The starting design is a 70-residue minibinder modelled against ModE, a bacterial molybdate-responsive regulator. Its first strand pairs with a target strand near the C-terminus, its second strand touches one near the N-terminus, and its helix lays aromatic side chains against the target.

Target sequence: MTATRFLARMSLDTDVGTALSDTRIRLLEAIEREGSINRAAKVVPLSYKAAWDAIDTMNNLAPEPLVVRVAGGRQGGGTQLTDYGRRIVAMYRALEIEYQSALDRLSERLNEVTGGDIQAFQRLMHSMSMKTSARNQFAGIVTGLRVGGVDYEVRIRLDAENEIAAVITKASAENLELAIGKEVFALVKSSSVMLTTEPSLKLTARNQLWGEVIDIHEGPVNNEVTLALPSGRSVTCVVTADSCKALGLAPGVAACAFFKSSSVILAVYG

Starting binder: DDDDDVLLVDVDLDQFDDPEELAEFFRWLAEWAAANGLEDPRIHARIDDDGRISGFLFIFPPPFADDDDR

Structure prediction before any mutation:
Amino acid sequence: MTATRFLARMSLDTDVGTALSDTRIRLLEAIEREGSINRAAKVVPLSYKAAWDAIDTMNNLAPEPLVVRVAGGRQGGGTQLTDYGRRIVAMYRALEIEYQSALDRLSERLNEVTGGDIQAFQRLMHSMSMKTSARNQFAGIVTGLRVGGVDYEVRIRLDAENEIAAVITKASAENLELAIGKEVFALVKSSSVMLTTEPSLKLTARNQLWGEVIDIHEGPVNNEVTLALPSGRSVTCVVTADSCKALGLAPGVAACAFFKSSSVILAVYG
Amino acid sequence: DDDDDVLLVDVDLDQFDDPEELAEFFRWLAEWAAANGLEDPRIHARIDDDGRISGFLFIFPPPFADDDDR
């Protein structure tokens, strides 16, 4: 990798195959602008046959058509995106923009810190991600799977003392191929984690992790509080400055991080 | 499966209050994946019974998972 820039490439697939790529999205955007498959193909560029084949493929594979022919009035018939087609294009471009932006930010940090050494950058970012993420990352092992209707409750052992639960859809559990014994990462947004100092508090939030406050990073409205768990893991939450004061949070104070099982996003290797 | 360290992340669309929250999550995920040396993601849209997108599966292959003879 050079020291100048990471370049992003992504695709969006469906159950029936790769439906969307940069080229196909550019074709859909060109159709929206031009109103004609022939003119859109020239802009992308694609041959007319390739453009027609791509549109036919996308329309046949999608649950709703992405492109339709519009009955003509004064100018004859035309071609336009459906509302579903416009949503798909908007979603793809939003994700693509965020992906490229994230890589650009990492490239800048790589060049500043490591002088372009990609391996050193990867080690540094891994370390920083574990320390400063806006999301909590809990590595663990699946110890239980309970099916309820369309959802699964997944129990995850973090260490000898701590277990958390995630509630996800059946489709999600199947996509991740979850099974007892599988290694998973649980991702929890720091703003979804709440704190209490009361040991007898009964909560509907399924996940409760007791620890000790080790750091409070003050912001203008919110504070970022970090707990150390007995296992050596940390948990970060975002609370208001007023709540932080009201609970008497300071380094050394015992507190419980709690969050709902529905707030847990799962990631797996494999 | 010890040779195919593909990172899989699955989200339900209902886990996000609005589209900007999903975009923020993906931005974070992209940084996290890149920090772990993972390749560009393949994004699989999950379709519900009504034909609407209900979630996403993000697939990040490892940096040398595939042959490079293509």
């Amino acid at each position: 990798m050079t020291a100048t820039r990471f370049l992003a490439r992504m695709s969006l697939d469906t159950d029936v195959g790769t439906a969307l790529s940069d080229t196909r999205i550019r074709l859909l955007e060109a159709i929206e602008r031009e109103g004609s498959i022939n003119r859109a193909a020239k802009v992308v560029p694609l041959s007319y046959k390739a453009a027609w084949d791509a549109i036919d493929t996308m329309n046949n594979l999608a649950p709703e058509p992405l492109v339709v022919r519009v009955a003509g009035g004064r100018q004859g018939g035309g071609t336009q995106l459906t509302d579903y087609g416009r949503r798909i294009v908007a979603m793809y471009r939003a994700l693509e923009i965020e992906y490229q932006s994230a890589l650009d930010r990492l490239s800048e940090r790589l060049n500043e810190v490591t002088g372009g050494d990609i391996q050193a950058f990867q080690r540094l970012m891994h370390s920083m991600s574990m320390k400063t993420s806006a999301r909590n990352q809990f590595a663990g092992i699946v110890t239980g799977l309970r099916v309820g209707g369309v959802d699964y409750e997944v129990r995850i052992r973090l260490d000898a003392e701590n277990e958390i639960a995630a509630v996800i859809t059946k489709a999600s559990a199947e996509n991740l191929e979850l099974a007892i014994g599988k290694e998973v990462f649980a991702l929890v947004k720091s703003s979804s984690v709440m704190l209490t100092t009361e040991p007898s508090l009964k909560l509907t939030a399924r996940n409760q992790l007791w620890g000790e406050v080790i750091d409070i990073h003050e912001g203008p409205v919110n504070n970022e509080v970090t707990l150390a768990l007995p296992s050596g893991r940390s948990v970060t939450c975002v609370v208001t400055a007023d709540s932080c004061k009201a609970l008497g949070l300071a380094p050394g104070v015992a507190a419980c991080a709690f969050f709902k099982s529905s707030s847990v996003i799962l990631a797996v290797y494999g | 499966d010890d040779d195919d360290d593909v990172l899989l992340v699955d989200v339900d669309l209902d886990q996000f209050d609005d589209p900007e929250e999903l975009a923020e999550f993906f931005r974070w995920l992209a940084e996290w994946a890149a920090a772990n040396g993972l390749e560009d993601p393949r994004i699989h849209a999950r379709i519900d019974d009504d034909g609407r997108i209900s979630g996403f599966l993000f697939i990040f292959p490892p940096p040398f998972a595939d042959d490079d003879d293509r």

Every structure here is a prediction, and every verdict on binding is computed from those structures, not measured.

The first variant combines L8A, D12S and F56Q. Binder L8 pairs with and rests against target V268, D12 hydrogen-bonds to target T169, and F56 has no stable partner. The variant is predicted to bind far worse than the start, and no reliable placement emerges. Trimming two contacting side chains may be responsible, though the three effects cannot be separated.

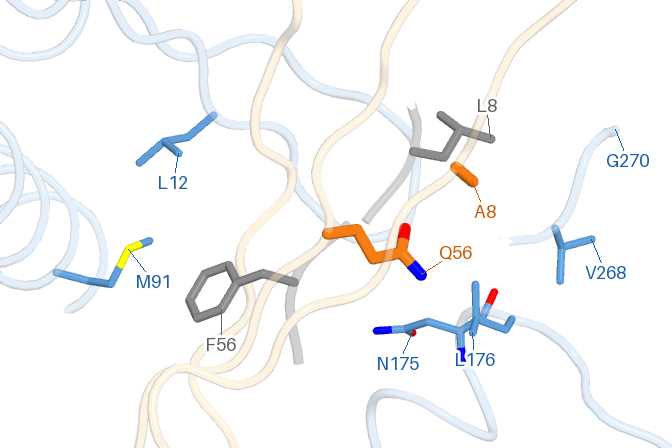
L8A and F56Q near target M91 and V268, with old side chains gray, new ones orange and target residues blue. Throughout, dashed lines are the polar contacts of just the one model drawn; a bond that most other predictions lack is treated as absent in the text.

V11F, L38V and I53R come next; of these positions only V11 has a steady contact, with target I265. The modelled interface deteriorates sharply, leaving the binder's position uncertain. Phenylalanine may be too bulky for the valine's place, but the other substitutions could also contribute.

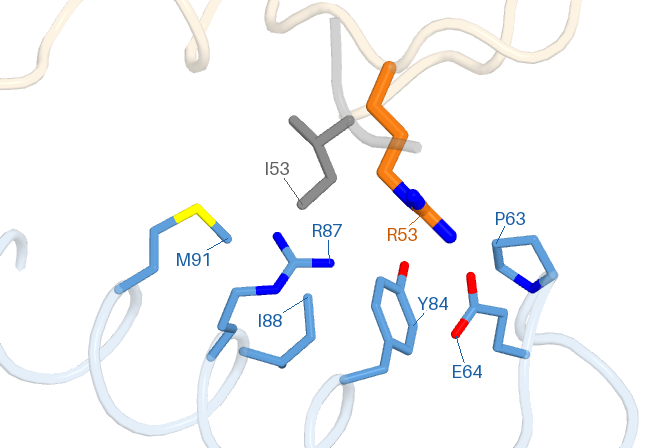
I53R overlaid on the earlier pose, near target Y84, R87 and I88.

L7K alone changes a leucine that lies against target Y269. Predicted binding is worse, again without a dependable pose. A branched hydrocarbon probably covers the tyrosine ring better than a flexible, charged lysine.

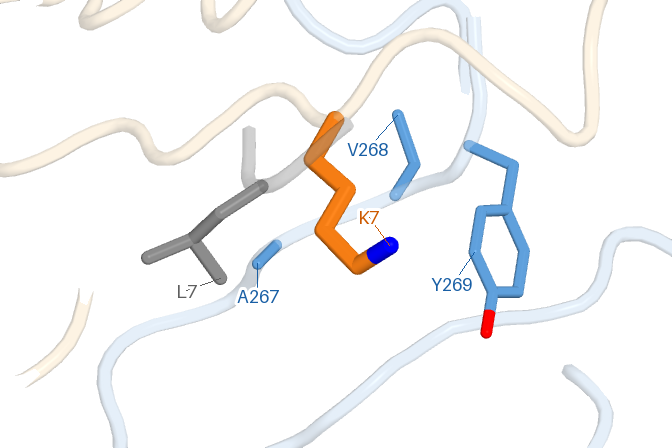
L7K beside target A267, V268 and Y269.

Another variant carries E24D, A45L and R46Y. Binder E24 forms a salt bridge with target K189, R46 leans on target A171, and A45 has no consistent contact. It is predicted to bind worse. With no trustworthy pose, the aspartate's shorter reach and the two new hydrophobic side chains remain only possible causes.

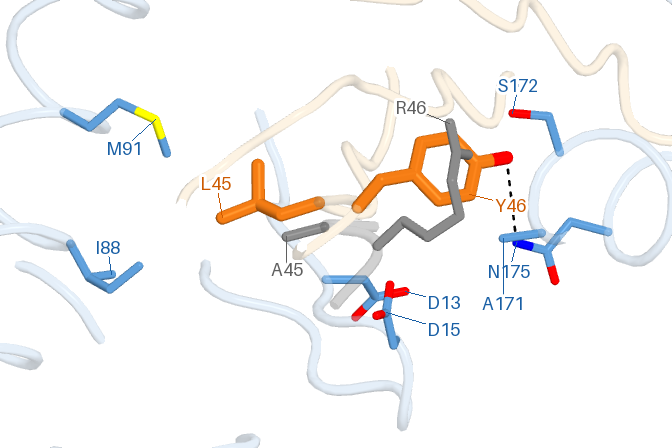
R46Y and A45L near target D13, M91 and A171.

A35R, F56I and L57I alter two residues without lasting target contacts and one, L57, that touches target N175. The modelled interface deteriorates greatly, and the binder finds no clear position. Both replacements of F56 accompany large losses, so it might support the fold, but neither is tested alone.

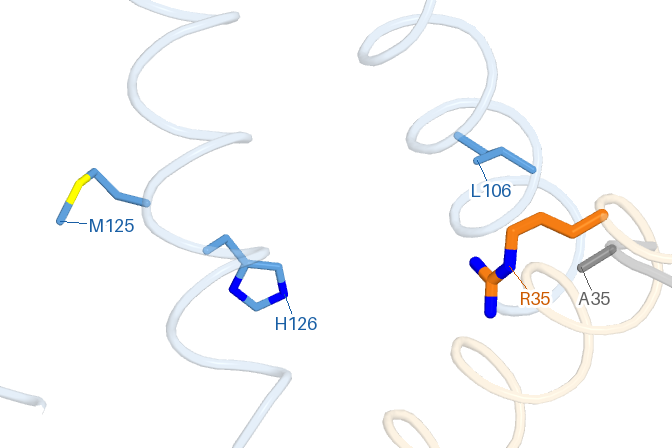
A35R near target L106, M125 and H126.

V6R, D10A and A23L are then tried together. Binder V6 pairs through its backbone with target G270, and A23 has no regular partner. D10 pairs with target L266, touches L176 and hydrogen-bonds to S172 and N175. This variant is predicted to bind better and becomes the best design so far.

R6 adds a hydrogen bond to the backbone of target G270, and L23 reaches target A102. A10 keeps the strand pairing and packing, while binder D12 and R46 take over the hydrogen bonds to target S172 and N175. Removing a charge beside target L176 may make burial easier, although no substitution can be credited individually.

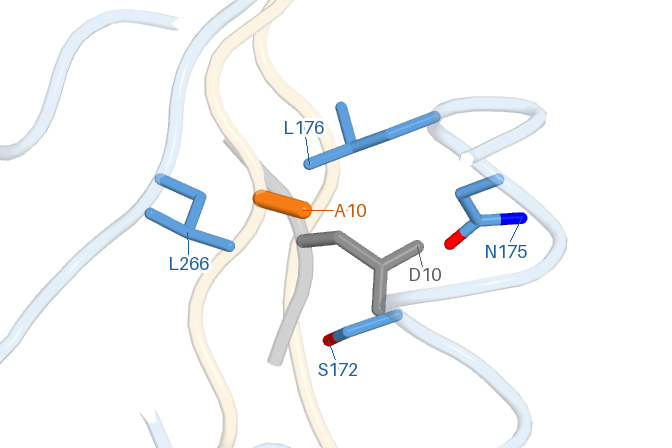
D10A among target S172, N175, L176 and L266.

Onto this design go Q15D, L22F and D49N. Only Q15 has steady contacts, hydrogen-bonding to the backbone of target S262 and V264. The modelled interface deteriorates. F22 gains contact with target L95 and N49 stays unengaged, but binder D15 merely grazes S262. Aspartate is shorter and lacks glutamine's hydrogen-bond donor, a plausible source of the loss.

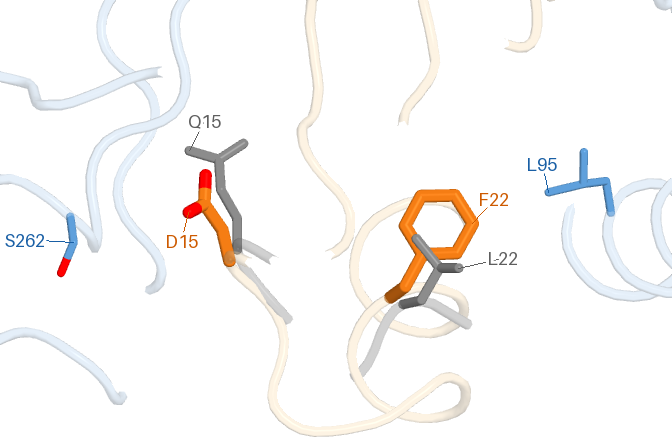
Q15D and L22F with target S262 and L95.

In E21Y, L23I and I47L, the outgoing residues respectively brush target K189, rest on A102 and rest on M91. Binding is predicted to be much worse. None of the replacements holds a contact, and binder E24 loses a salt bridge with target R135. Leucine and isoleucine branch differently, so shape may matter here beyond hydrophobicity.

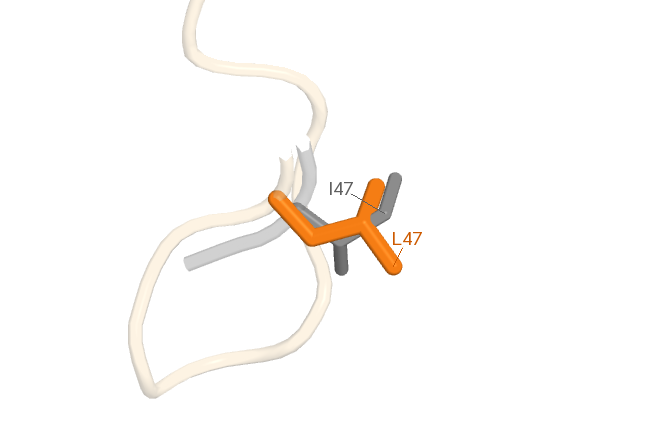
I47L, with no target residue near enough to be drawn.

F25L, D40E and H44N follow. Binder F25 lies against target I265, while D40 and H44 only skim target L7 and D13. The prediction is for worse binding. N44 gains contacts along target D13 to D15, E40 just reaches target S11, and L25 still meets I265, but binder V11 no longer does. Losing the ring may loosen that hydrophobic cluster.

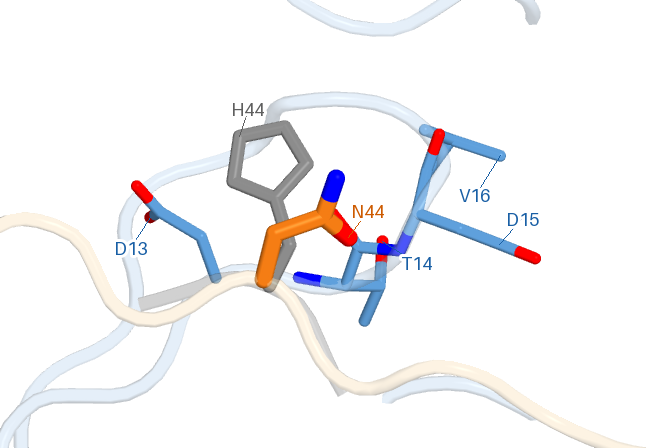
H44N alongside target D13, T14, D15 and V16.

I43Q replaces a residue that touches target M10 and pairs with target S11. Predicted binding is about the same, so the design stays as it was. The pose shifts: Q43 disengages and binder A45 stops pairing with target D13. New contacts may compensate, including a salt bridge from binder E20 to target R109 and a hydrogen bond from binder E31 to target T132.

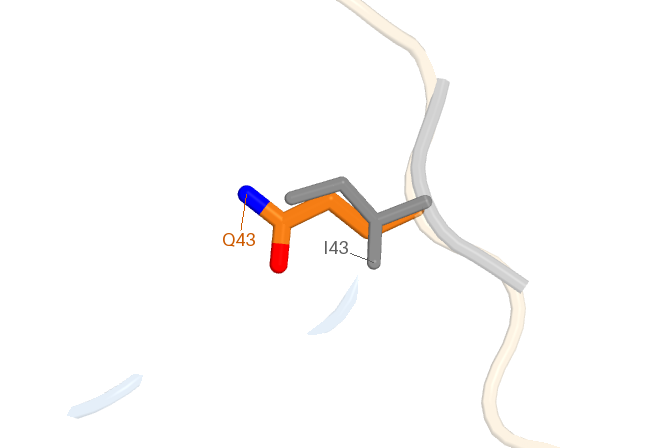
I43Q, shown without target residues because none lies close enough.

The next variant has F26I, W28D and G51F. Binder F26 meets target Y99, W28 spreads over target S133, R135 and L187, and G51 has no steady partner. The modelled interface deteriorates severely. I26 touches target L95, E98 and Y99, F51 reaches target P63, and D28 forms a salt bridge with R135, though binder E24 loses its own. A charge pair probably cannot replace the broad surface of tryptophan, but the change is not isolated.

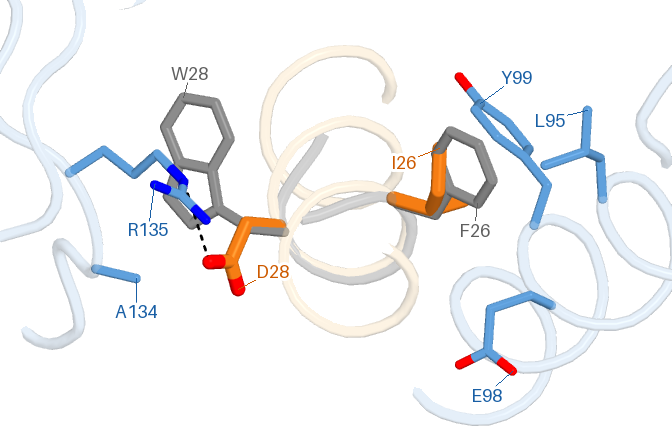
W28D and F26I with target L95, E98, Y99 and R135.

P41V, made singly, replaces a proline in the second strand that scarcely reaches target R9. The modelled interface improves, and V41 is carried forward. It forms backbone hydrogen bonds with target R9 and S11 and nestles against M10 and Y99, while binder L23 now meets target A94, L95 and E98. Proline has no backbone NH to donate; valine supplies one and favors strand geometry, which likely extends the pairing.

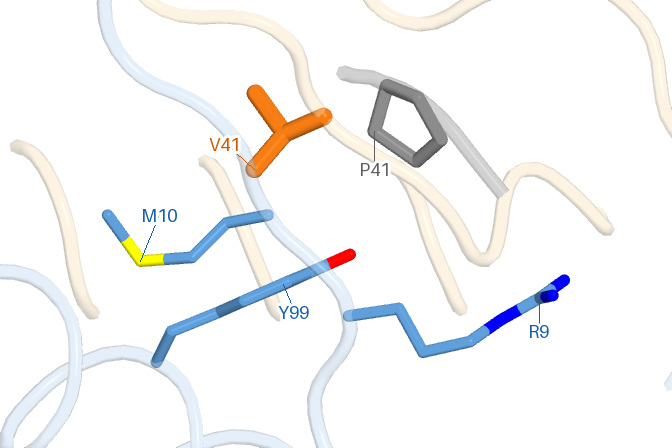
P41V beside target R9, M10 and Y99.

N36Q, D40G and D50N are added to that design. Binder D40 now has a salt bridge with target R9, N36 has no stable contact, and D50 lightly touches target E64. The result is predicted to bind better, and all three are kept. Q36 hydrogen-bonds to target Y269, while N50 has no steady partner. The salt bridge goes, and the backbone of G40 replaces that of binder E39 in bonding to target Y99. Glutamine's reach and glycine's flexibility are both plausible contributors.

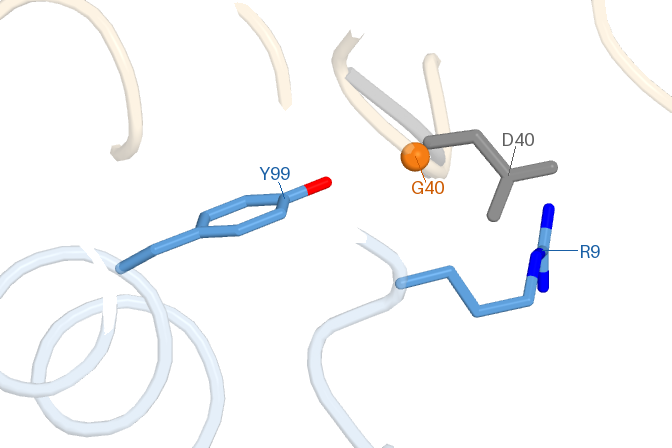
D40G near target R9 and Y99.

L7Q, V9A and A45V change binder residues that respectively cover target Y269, touch A267 and pair with D13. This variant is predicted to bind far worse than the best design so far. A9 keeps its contact and V45 adds target L12, but Q7 hardly reaches Y269. Binder W32 also leaves target Q137, and R6 loses its extra bond to target G270. Together with L7K, this suggests that position 7 needs a hydrophobic side chain.

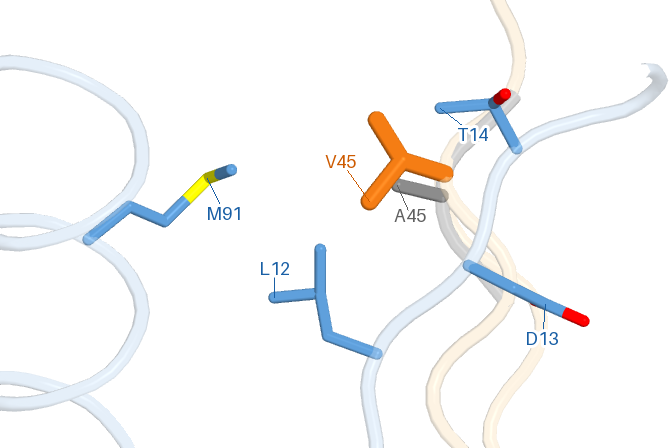
A45V near target L12, D13, T14 and M91.

R27P, E31V and E39D affect binder R27, which bridges to target E98 but lies near the like charge of R105; E31, which bridges to R105 and touches A102; and E39, which grazes target Y99. The modelled interface is about as good as before, and the variant is not adopted. Both salt bridges disappear, but P27 still touches E98, V31 meets target A102 and M128, and D39 remains marginal. Added packing and relief of repulsion may offset the losses.

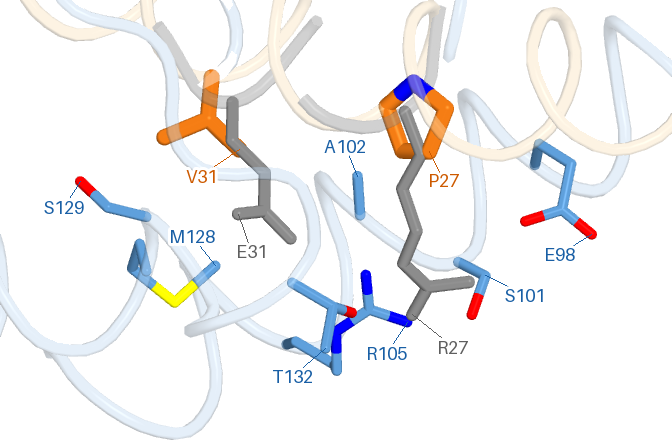
E31V and R27P near target E98, A102, R105 and M128.

The best design overall carries V6R, D10A, A23L, N36Q, D40G, P41V and D50N. It is predicted to bind far better than the start, with a confidently modelled interface.

Final binder: DDDDDRLLVAVDLDQFDDPEELLEFFRWLAEWAAAQGLEGVRIHARIDDNGRISGFLFIFPPPFADDDDR

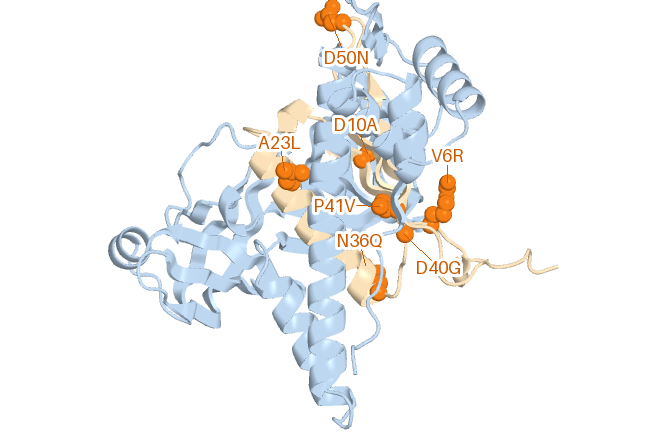
The final complex, with the target pale blue, the binder pale orange and side chains that differ from the start as orange spheres.

The predictions favor a binder that pairs with two target strands: binder positions 6, 8 and 10 along target L266 to G270, and 41, 43 and 45 along target R9 to D13. The clearest evidence supports hydrophobic leucine at 7, against target Y269, and a strand-forming residue such as valine at 41.

Grouped substitutions more tentatively favor small A10, polar D12 at target T169, and long amides at 15 and 36. They also favor binder V11 and F25 over target I265, W28 over target R135 and L187, and leucines or isoleucines kept as they are at 23 and 47. Positions 27, 31, 39 and 43 appear more tolerant, although changing 43 moves the pose. The models argue against proline at 41, polar side chains at 7, and giving up aromatic packing for a salt bridge.